Editing a nanobody against CysO-cysteine peptidase

The target, bacterial CysO-cysteine peptidase: MLRIPDDLYREMVEHGLREFPNEACGLLAGRDGVPVRFFAMRNLDASPVSYRLDPKEQLRVFDLMDEEGWDLLGIFHTHTHSEAYPSETDLRLAFYPDAYYLVMSLSDRERPELRAFRIVDGEVTEEELEIG

The starting nanobody, numbered sequentially along its chain: EVQLQASGGGFVQPGGSLRLSCAASGSTFSLLAMGWFRQAPGKEREFVSAIDTGGSSYSYYADSVKGRFTISRDNSKNTVYLQMNSLRAEDTATYYCAPVANGLGGDDYDYWGQGTQVTVSS

Predicted structure:
């Protein structure tokens, strides 16, 4: 189970809406399974159907997490026109088996839907998610 | 800060082999999934292969190289490798390494240096 505080959830929604109609992406830092900070990041693809983190920003964020004693808890992105579920491409590019993959659907921008998954060796397991 | 340096390129005949290395500096290498990318003249940079953290259970390959290329890593040496077998002319490109989160990375990333040139020609 993953519990996301309201303020971090709001940051994710705001980032997704700001980048719409492009997919938004970001990283969620945690400590002992508890979210501590969301890093809204640039989608290098600038695309409504794919996302790609900037490797330079990723390195900077990983260095900061290491300095703070934080772990990579989650990897976030939005789907602008489809359900909150990992695509085939998302599964093939899931290289962090210990992180939650957080997918938010903005197909109804007034009712964002966030779901959490683990992806290990191409196998998807949905994880329980609570907001607040 | 992680610095990445690709090497091991060269000239080879079709059907030959080369082994590329990407040396990293910095303490976070073992926390990073790593990938190889390539760019041929006049083309966009494309994904080649990636490997998860720790060099353990999961690697992924572009269809064009699957079965011919093998990615591996040695965290004790902060190095990721690309073994390229059965090389073809279309593999000619500058090869780059970069971290991968959940995308194909590396497109406009001059930070990784100039890469290493692989030329496959008879």
């Amino acid at each position: 189970m993953l519990r996301i505080p309201d303020d971090l959830y709001r940051e994710m929604v705001e980032h997704g809406l700001r980048e719409f109609p492009n997919e938004a992406c970001g990283l969620l830092a945690g400590r002992d399974g508890v979210p501590v900070r969301f890093f809204a990041m640039r989608n290098l693809d600038a695309s409504p159907v794919s996302y790609r983190l900037d490797p330079k920003e990723q390195l900077r964020v990983f260095d900061l997490m290491d300095e703070e004693g934080w772990d990579l808890l989650g990897i976030f992105h939005t789907h602008t026109h489809s359900e909150a579920y990992p695509s085939e491409t998302d599964l093939r590019l899931a290289f962090y088996p210990d992180a939650y993959y957080l997918v938010m659907s903005l197909s109804d921008r007034e009712r964002p839907e966030l779901r959490a998954f683990r992806i290990v060796d191409g196998e998807v397991t949905e994880e329980e998610l609570e907001i607040g | 800060e992680v610095q990445l340096q690709a090497s091991g390129g060269g000239f080879v005949q079709p059907g030959g082999s080369l082994r590329l290395s990407c040396a990293a500096s910095g303490s976070t290498f073992s926390l990073l999934a790593m990938g190889w990318f390539r760019q041929a003249p006049g083309k966009e940079r494309e994904f080649v292969s990636a490997i998860d953290t720790g060099g353990s259970s999961y690697s992924y390959y572009a269809d064009s190289v699957k079965g011919r290329f093998t990615i591996s890593r040695d965290n004790s040496k902060n190095t990721v490798y690309l073994q390229m077998n059965s090389l073809r002319a279309e593999d000619t490109a500058t090869y780059y390494c970069a971290p991968v989160a959940n995308g194909l990375g590396g497109d406009d990333y001059d930070y990784w240096g100039q890469g290493t040139q692989v030329t496959v020609s008879s």

All structures and effects on binding described here were computed, and none was measured.

The first variant changed Ala101 to Phe in the nanobody's CDR3, and predicted affinity rose. Alanine had touched the target's Leu53 and made a backbone hydrogen bond to Gln58. Phenylalanine instead packed against Gln58 and Phe62 on a target helix, probably covering surface that a methyl group could not reach. This became the baseline.

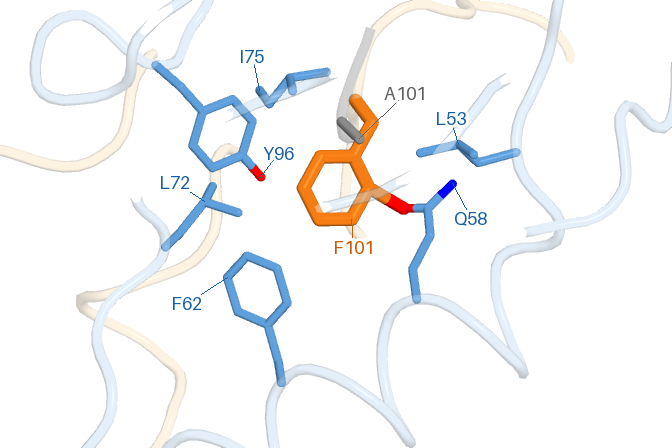
Ala101 to Phe near the target's Leu53, Gln58 and Phe62, with the old side chain gray, the new one orange and target residues blue. The close-ups each come from a single predicted structure, whose polar contacts are dashed; only those that persist from model to model count as bonds in the text.

Two CDR2 edits, Thr53 to Leu and Tyr58 to Val, together were predicted to weaken binding. Leucine lay against the target's Tyr96, as threonine had. Valine kept tyrosine's contact with the target's Asp121 but lost its packing on Phe95 and its hydrogen bond to the Arg92 backbone. Either edit could have been responsible, and neither was kept.

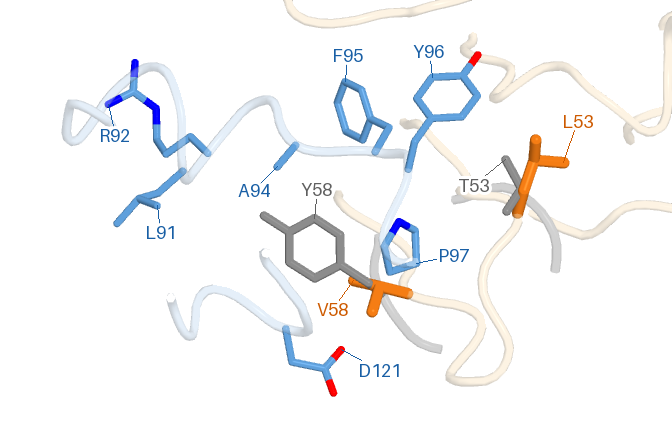
Tyr58 to Val and Thr53 to Leu, with the target's Arg92, Phe95, Tyr96 and Asp121.

With Leu104 to Tyr and Tyr109 to Val in CDR3, predicted affinity hardly moved. The new tyrosine took over leucine's contact with the target's Leu93, while valine no longer reached Pro55. Contacts around CDR2 were both gained and lost, and the baseline stood.

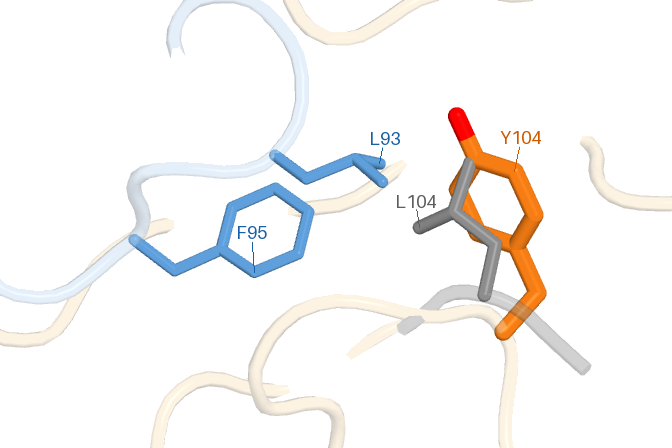
Leu104 to Tyr beside the target's Leu93 and Phe95.

Changing Asp107 to Glu, also in CDR3, made no real difference to predicted binding. Both acids only grazed the target's Arg52, so the extra length added little there. The edit was dropped.

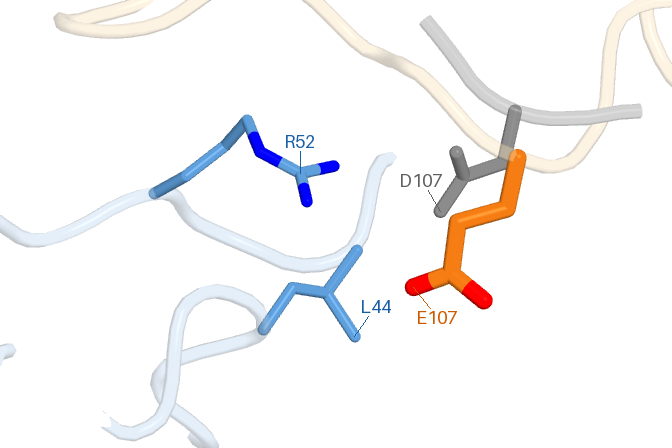
Asp107 to Glu with the target's Leu44 and Arg52.

Tyr58 to Phe and Phe101 to Lys made the nanobody far less likely to bind, by the model. No reliable pose emerged, so the new contacts were unknown. One edit removed the hydroxyl available to bond with the target's Arg92 backbone, and the other put a charge where a ring had met Gln58 and Phe62. Burying lysine is plausibly costly, but the effects could not be separated. Both were discarded.

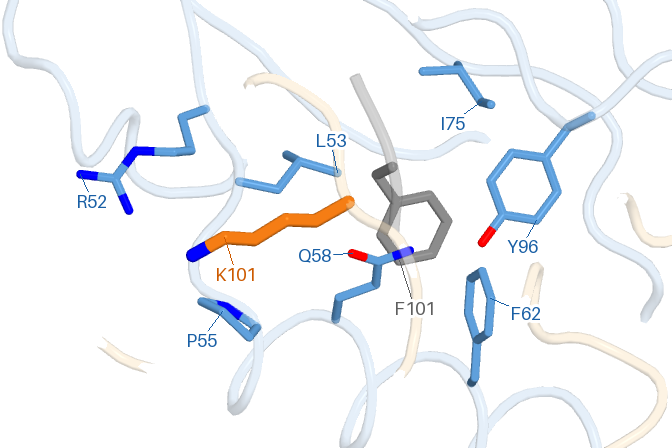
Phe101 to Lys among the target's Leu53, Pro55, Gln58 and Phe62.

Leu31 to Arg in CDR1, paired with Thr53 to Ala in CDR2, was predicted to improve binding. Leucine had only brushed the target, whereas arginine packed against Phe62, formed a salt bridge with Asp66 and hydrogen-bonded to the Trp70 backbone. Its long stem and charged tip seemed suited to this mix of aromatic and acidic surface. Alanine kept the contact with the target's Tyr96 and made a backbone-to-backbone hydrogen bond with Phe95. The pair shared the credit and entered the baseline.

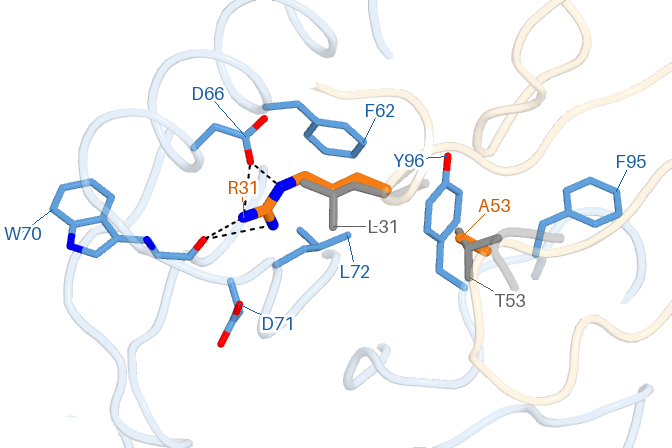
Leu31 to Arg and Thr53 to Ala, with the target's Phe62, Asp66, Trp70, Phe95 and Tyr96.

Predicted affinity fell when Leu32 was changed to Gly in CDR1. Leucine had rested on Leu59 and Phe62 of the target helix, while glycine made only glancing contact with Phe62 and Tyr96. The edit probably left a hydrophobic gap and may have loosened the loop, so leucine stayed.

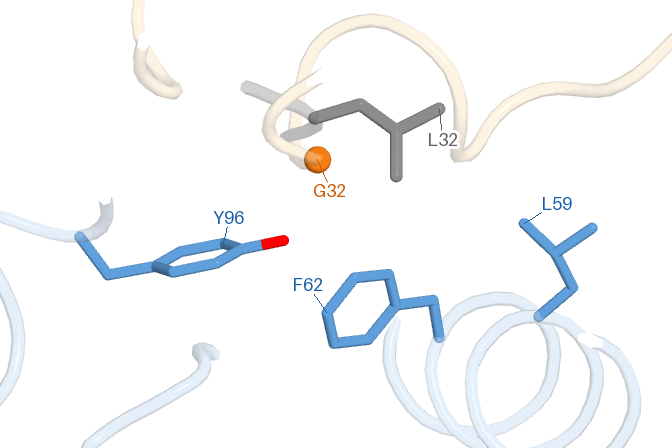
Leu32 to Gly beside the target's Leu59, Phe62 and Tyr96.

The CDR3 edits Gly105 to Asn and Tyr111 to Ile left predicted binding about level. Asparagine, like glycine, only skimmed the target near Arg52. Isoleucine traded tyrosine's contact with the target's Lys56 for Pro55 and Leu59, while the nanobody's Trp112 lost touch with Leu59. Neither edit was carried forward.

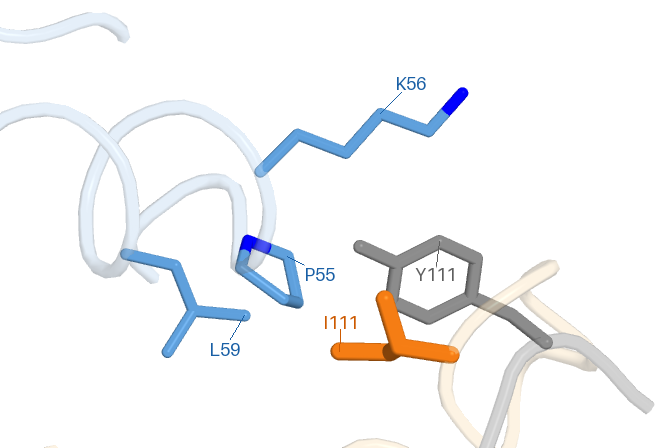
Tyr111 to Ile near the target's Pro55, Lys56 and Leu59.

Asp52 to Trp in CDR2 and Leu104 to Trp in CDR3 were predicted to impair binding. Trp52 kept aspartate's contacts with the target's Phe95 and Pro97 and added packing and a hydrogen bond at Ala94. Trp104 reached the target's Phe95 as well as Leu93, but the nanobody's Tyr60 lost its hold on Phe95. Two bulky rings may have crowded that spot despite the added contacts, and the baseline was unchanged.

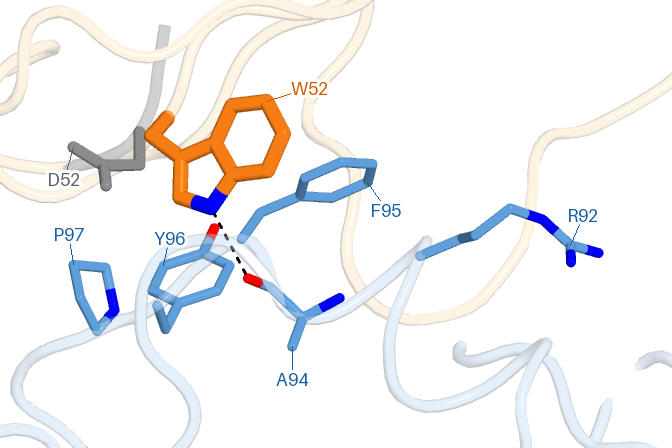
Asp52 to Trp with the target's Ala94, Phe95 and Pro97.

Leu104 to Phe, on its own, left predicted affinity much as it was. The ring extended leucine's contact with the target's Leu93 to include Phe95, but more packing here apparently offered little. It was not adopted.

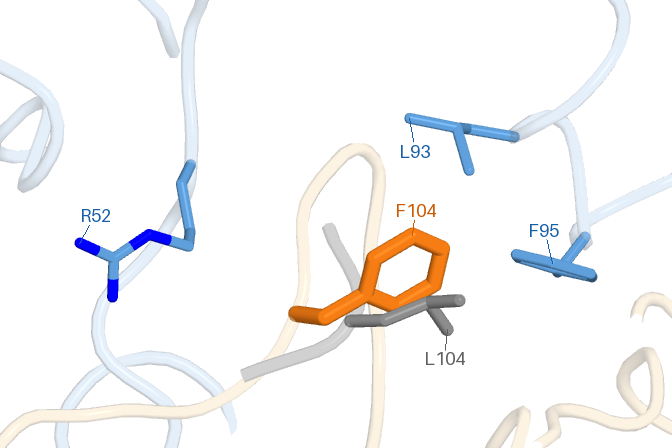
Leu104 to Phe beside the target's Arg52, Leu93 and Phe95.

After Ala53 to Trp, the nanobody was less likely to bind, by the model. Alanine's packing on the target's Tyr96 and backbone bond with Phe95 both disappeared, and tryptophan found no stable contact. Like the earlier leucine variant, this suggested that CDR2 needed a small residue here to lie close to the target loop. Alanine remained.

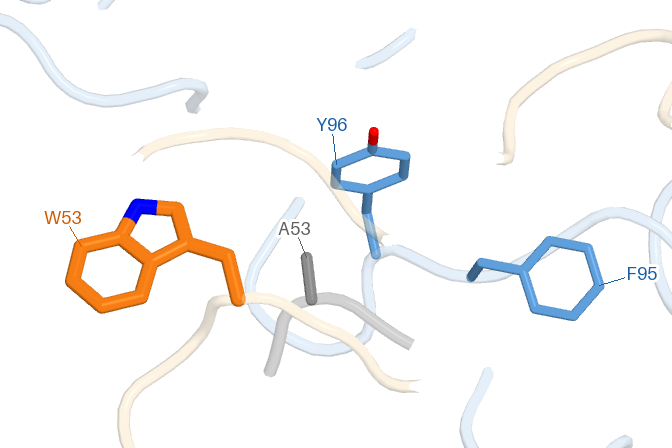
Ala53 to Trp next to the target's Phe95 and Tyr96.

Tyr111 to Asn had no clear effect on predicted affinity. Asparagine touched the target's Lys56 just as tyrosine had, suggesting that the ring was dispensable. The baseline kept tyrosine.

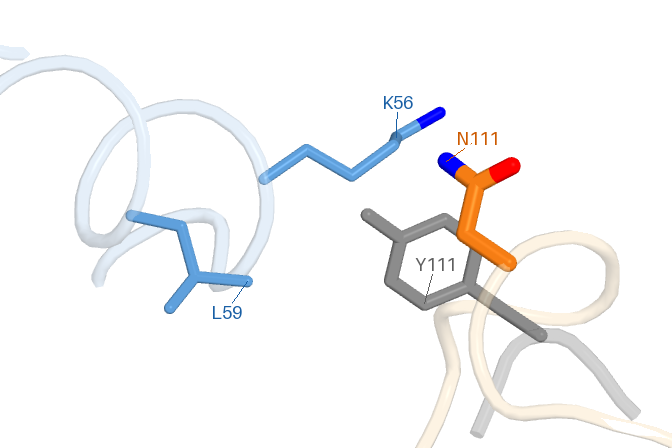
Tyr111 to Asn near the target's Lys56 and Leu59.

Asn102 to Ile and Leu104 to Ser, both in CDR3, were predicted to strengthen binding. Asparagine had packed on the target's Tyr51 and hydrogen-bonded to the backbones of Tyr51 and Leu53. Isoleucine nestled among the target's Leu53, Gln58, Ile75 and Tyr96, with its own backbone bonding to Leu53 and Gln58. Serine gave up the target's Leu93 for Arg52. Filling a largely hydrophobic pocket was a plausible source of the gain, though neither edit was tested alone. Both joined the baseline.

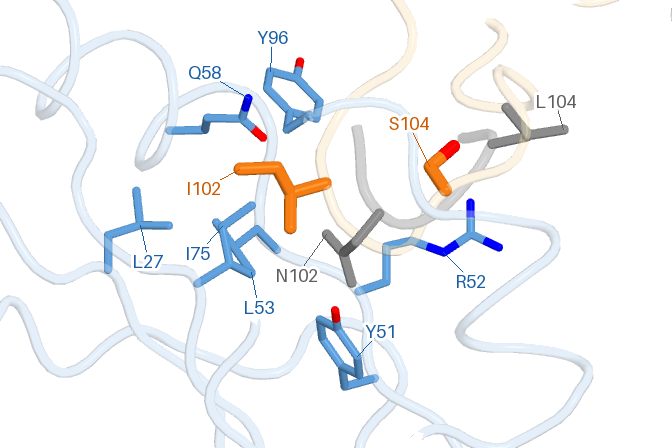
Asn102 to Ile and Leu104 to Ser, with the target's Tyr51, Arg52, Leu53, Gln58, Ile75 and Tyr96.

Ala50 to Leu in CDR2 raised predicted affinity. Both residues packed against the target's Phe95, so the contacts alone did not explain the gain, though leucine may have covered the ring more fully. This variant became the baseline.

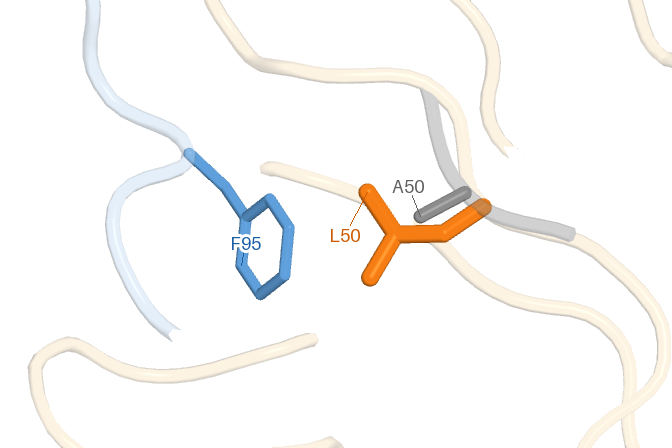
Ala50 to Leu against the target's Phe95.

With Ser27 to Arg in CDR1, predicted binding held steady. Serine had scarcely reached the target's Asp63 and Asp66, while arginine formed salt bridges with Asp63 and Glu67. Such pairs can gain little when water competes for the charges, which may have applied here. Serine was retained.

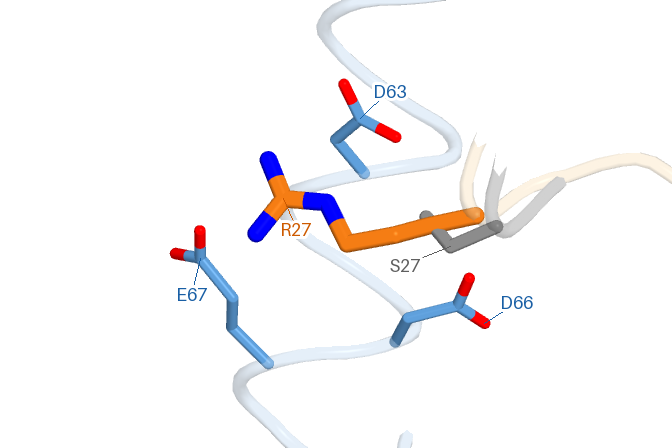
Ser27 to Arg near the target's Asp63, Asp66 and Glu67.

Arg31 to His and Tyr111 to Phe together lowered predicted affinity. Histidine still touched the target's Phe62, but it replaced the Asp66 salt bridge with a hydrogen bond and lost Met65 and the Trp70 backbone. Phenylalanine matched tyrosine's packing on the target's Pro55 and Leu59. Since position 111 had tolerated larger changes, the shorter, mostly neutral histidine was the likelier cause. Neither edit was kept.

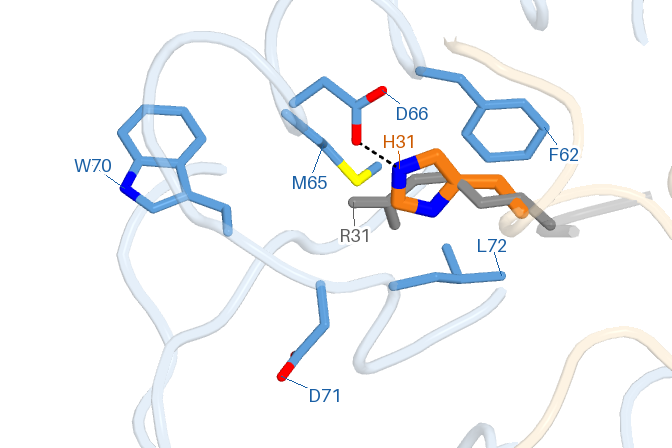
Arg31 to His with the target's Phe62, Met65, Asp66 and Trp70.

The best design overall carried Leu31 to Arg, Ala50 to Leu, Thr53 to Ala, Ala101 to Phe, Asn102 to Ile and Leu104 to Ser. It had a confidently modelled interface and was predicted to bind far better than the starting nanobody.

Its sequence: EVQLQASGGGFVQPGGSLRLSCAASGSTFSRLAMGWFRQAPGKEREFVSLIDAGGSSYSYYADSVKGRFTISRDNSKNTVYLQMNSLRAEDTATYYCAPVFIGSGGDDYDYWGQGTQVTVSS

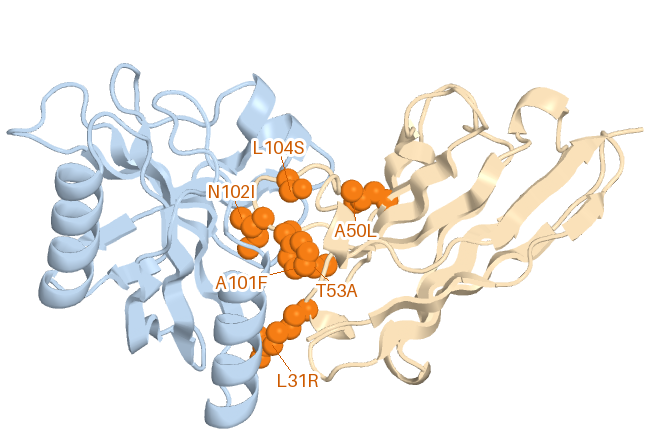
The final complex, with the target pale blue, the nanobody pale orange and side chains that differ from the start as orange spheres.

Along the target's helix, the predictions favored hydrophobic cover of Pro55, Leu59 and Phe62, supplied by the nanobody's Leu32 and Phe101, with a long, positive side chain at position 31 reaching the target's Asp66. They favored a branched hydrophobic residue at nanobody position 102, in the pocket lined by the target's Leu53, Ile75 and Tyr96. At the target's Phe95 and Tyr96 loop, they preferred leucine at nanobody position 50 and a small residue at 53, leaving room for backbone hydrogen bonds.

Extra bulk at nanobody position 104, extra charge at 27 and substitutions at 111 brought no predicted gain. The edits to avoid, by the model, were glycine at 32 and tryptophan at 53. With less certainty, because they were tested in pairs, the predictions also argued against lysine at 101, histidine at 31, replacing Tyr58, and tryptophans at both 52 and 104.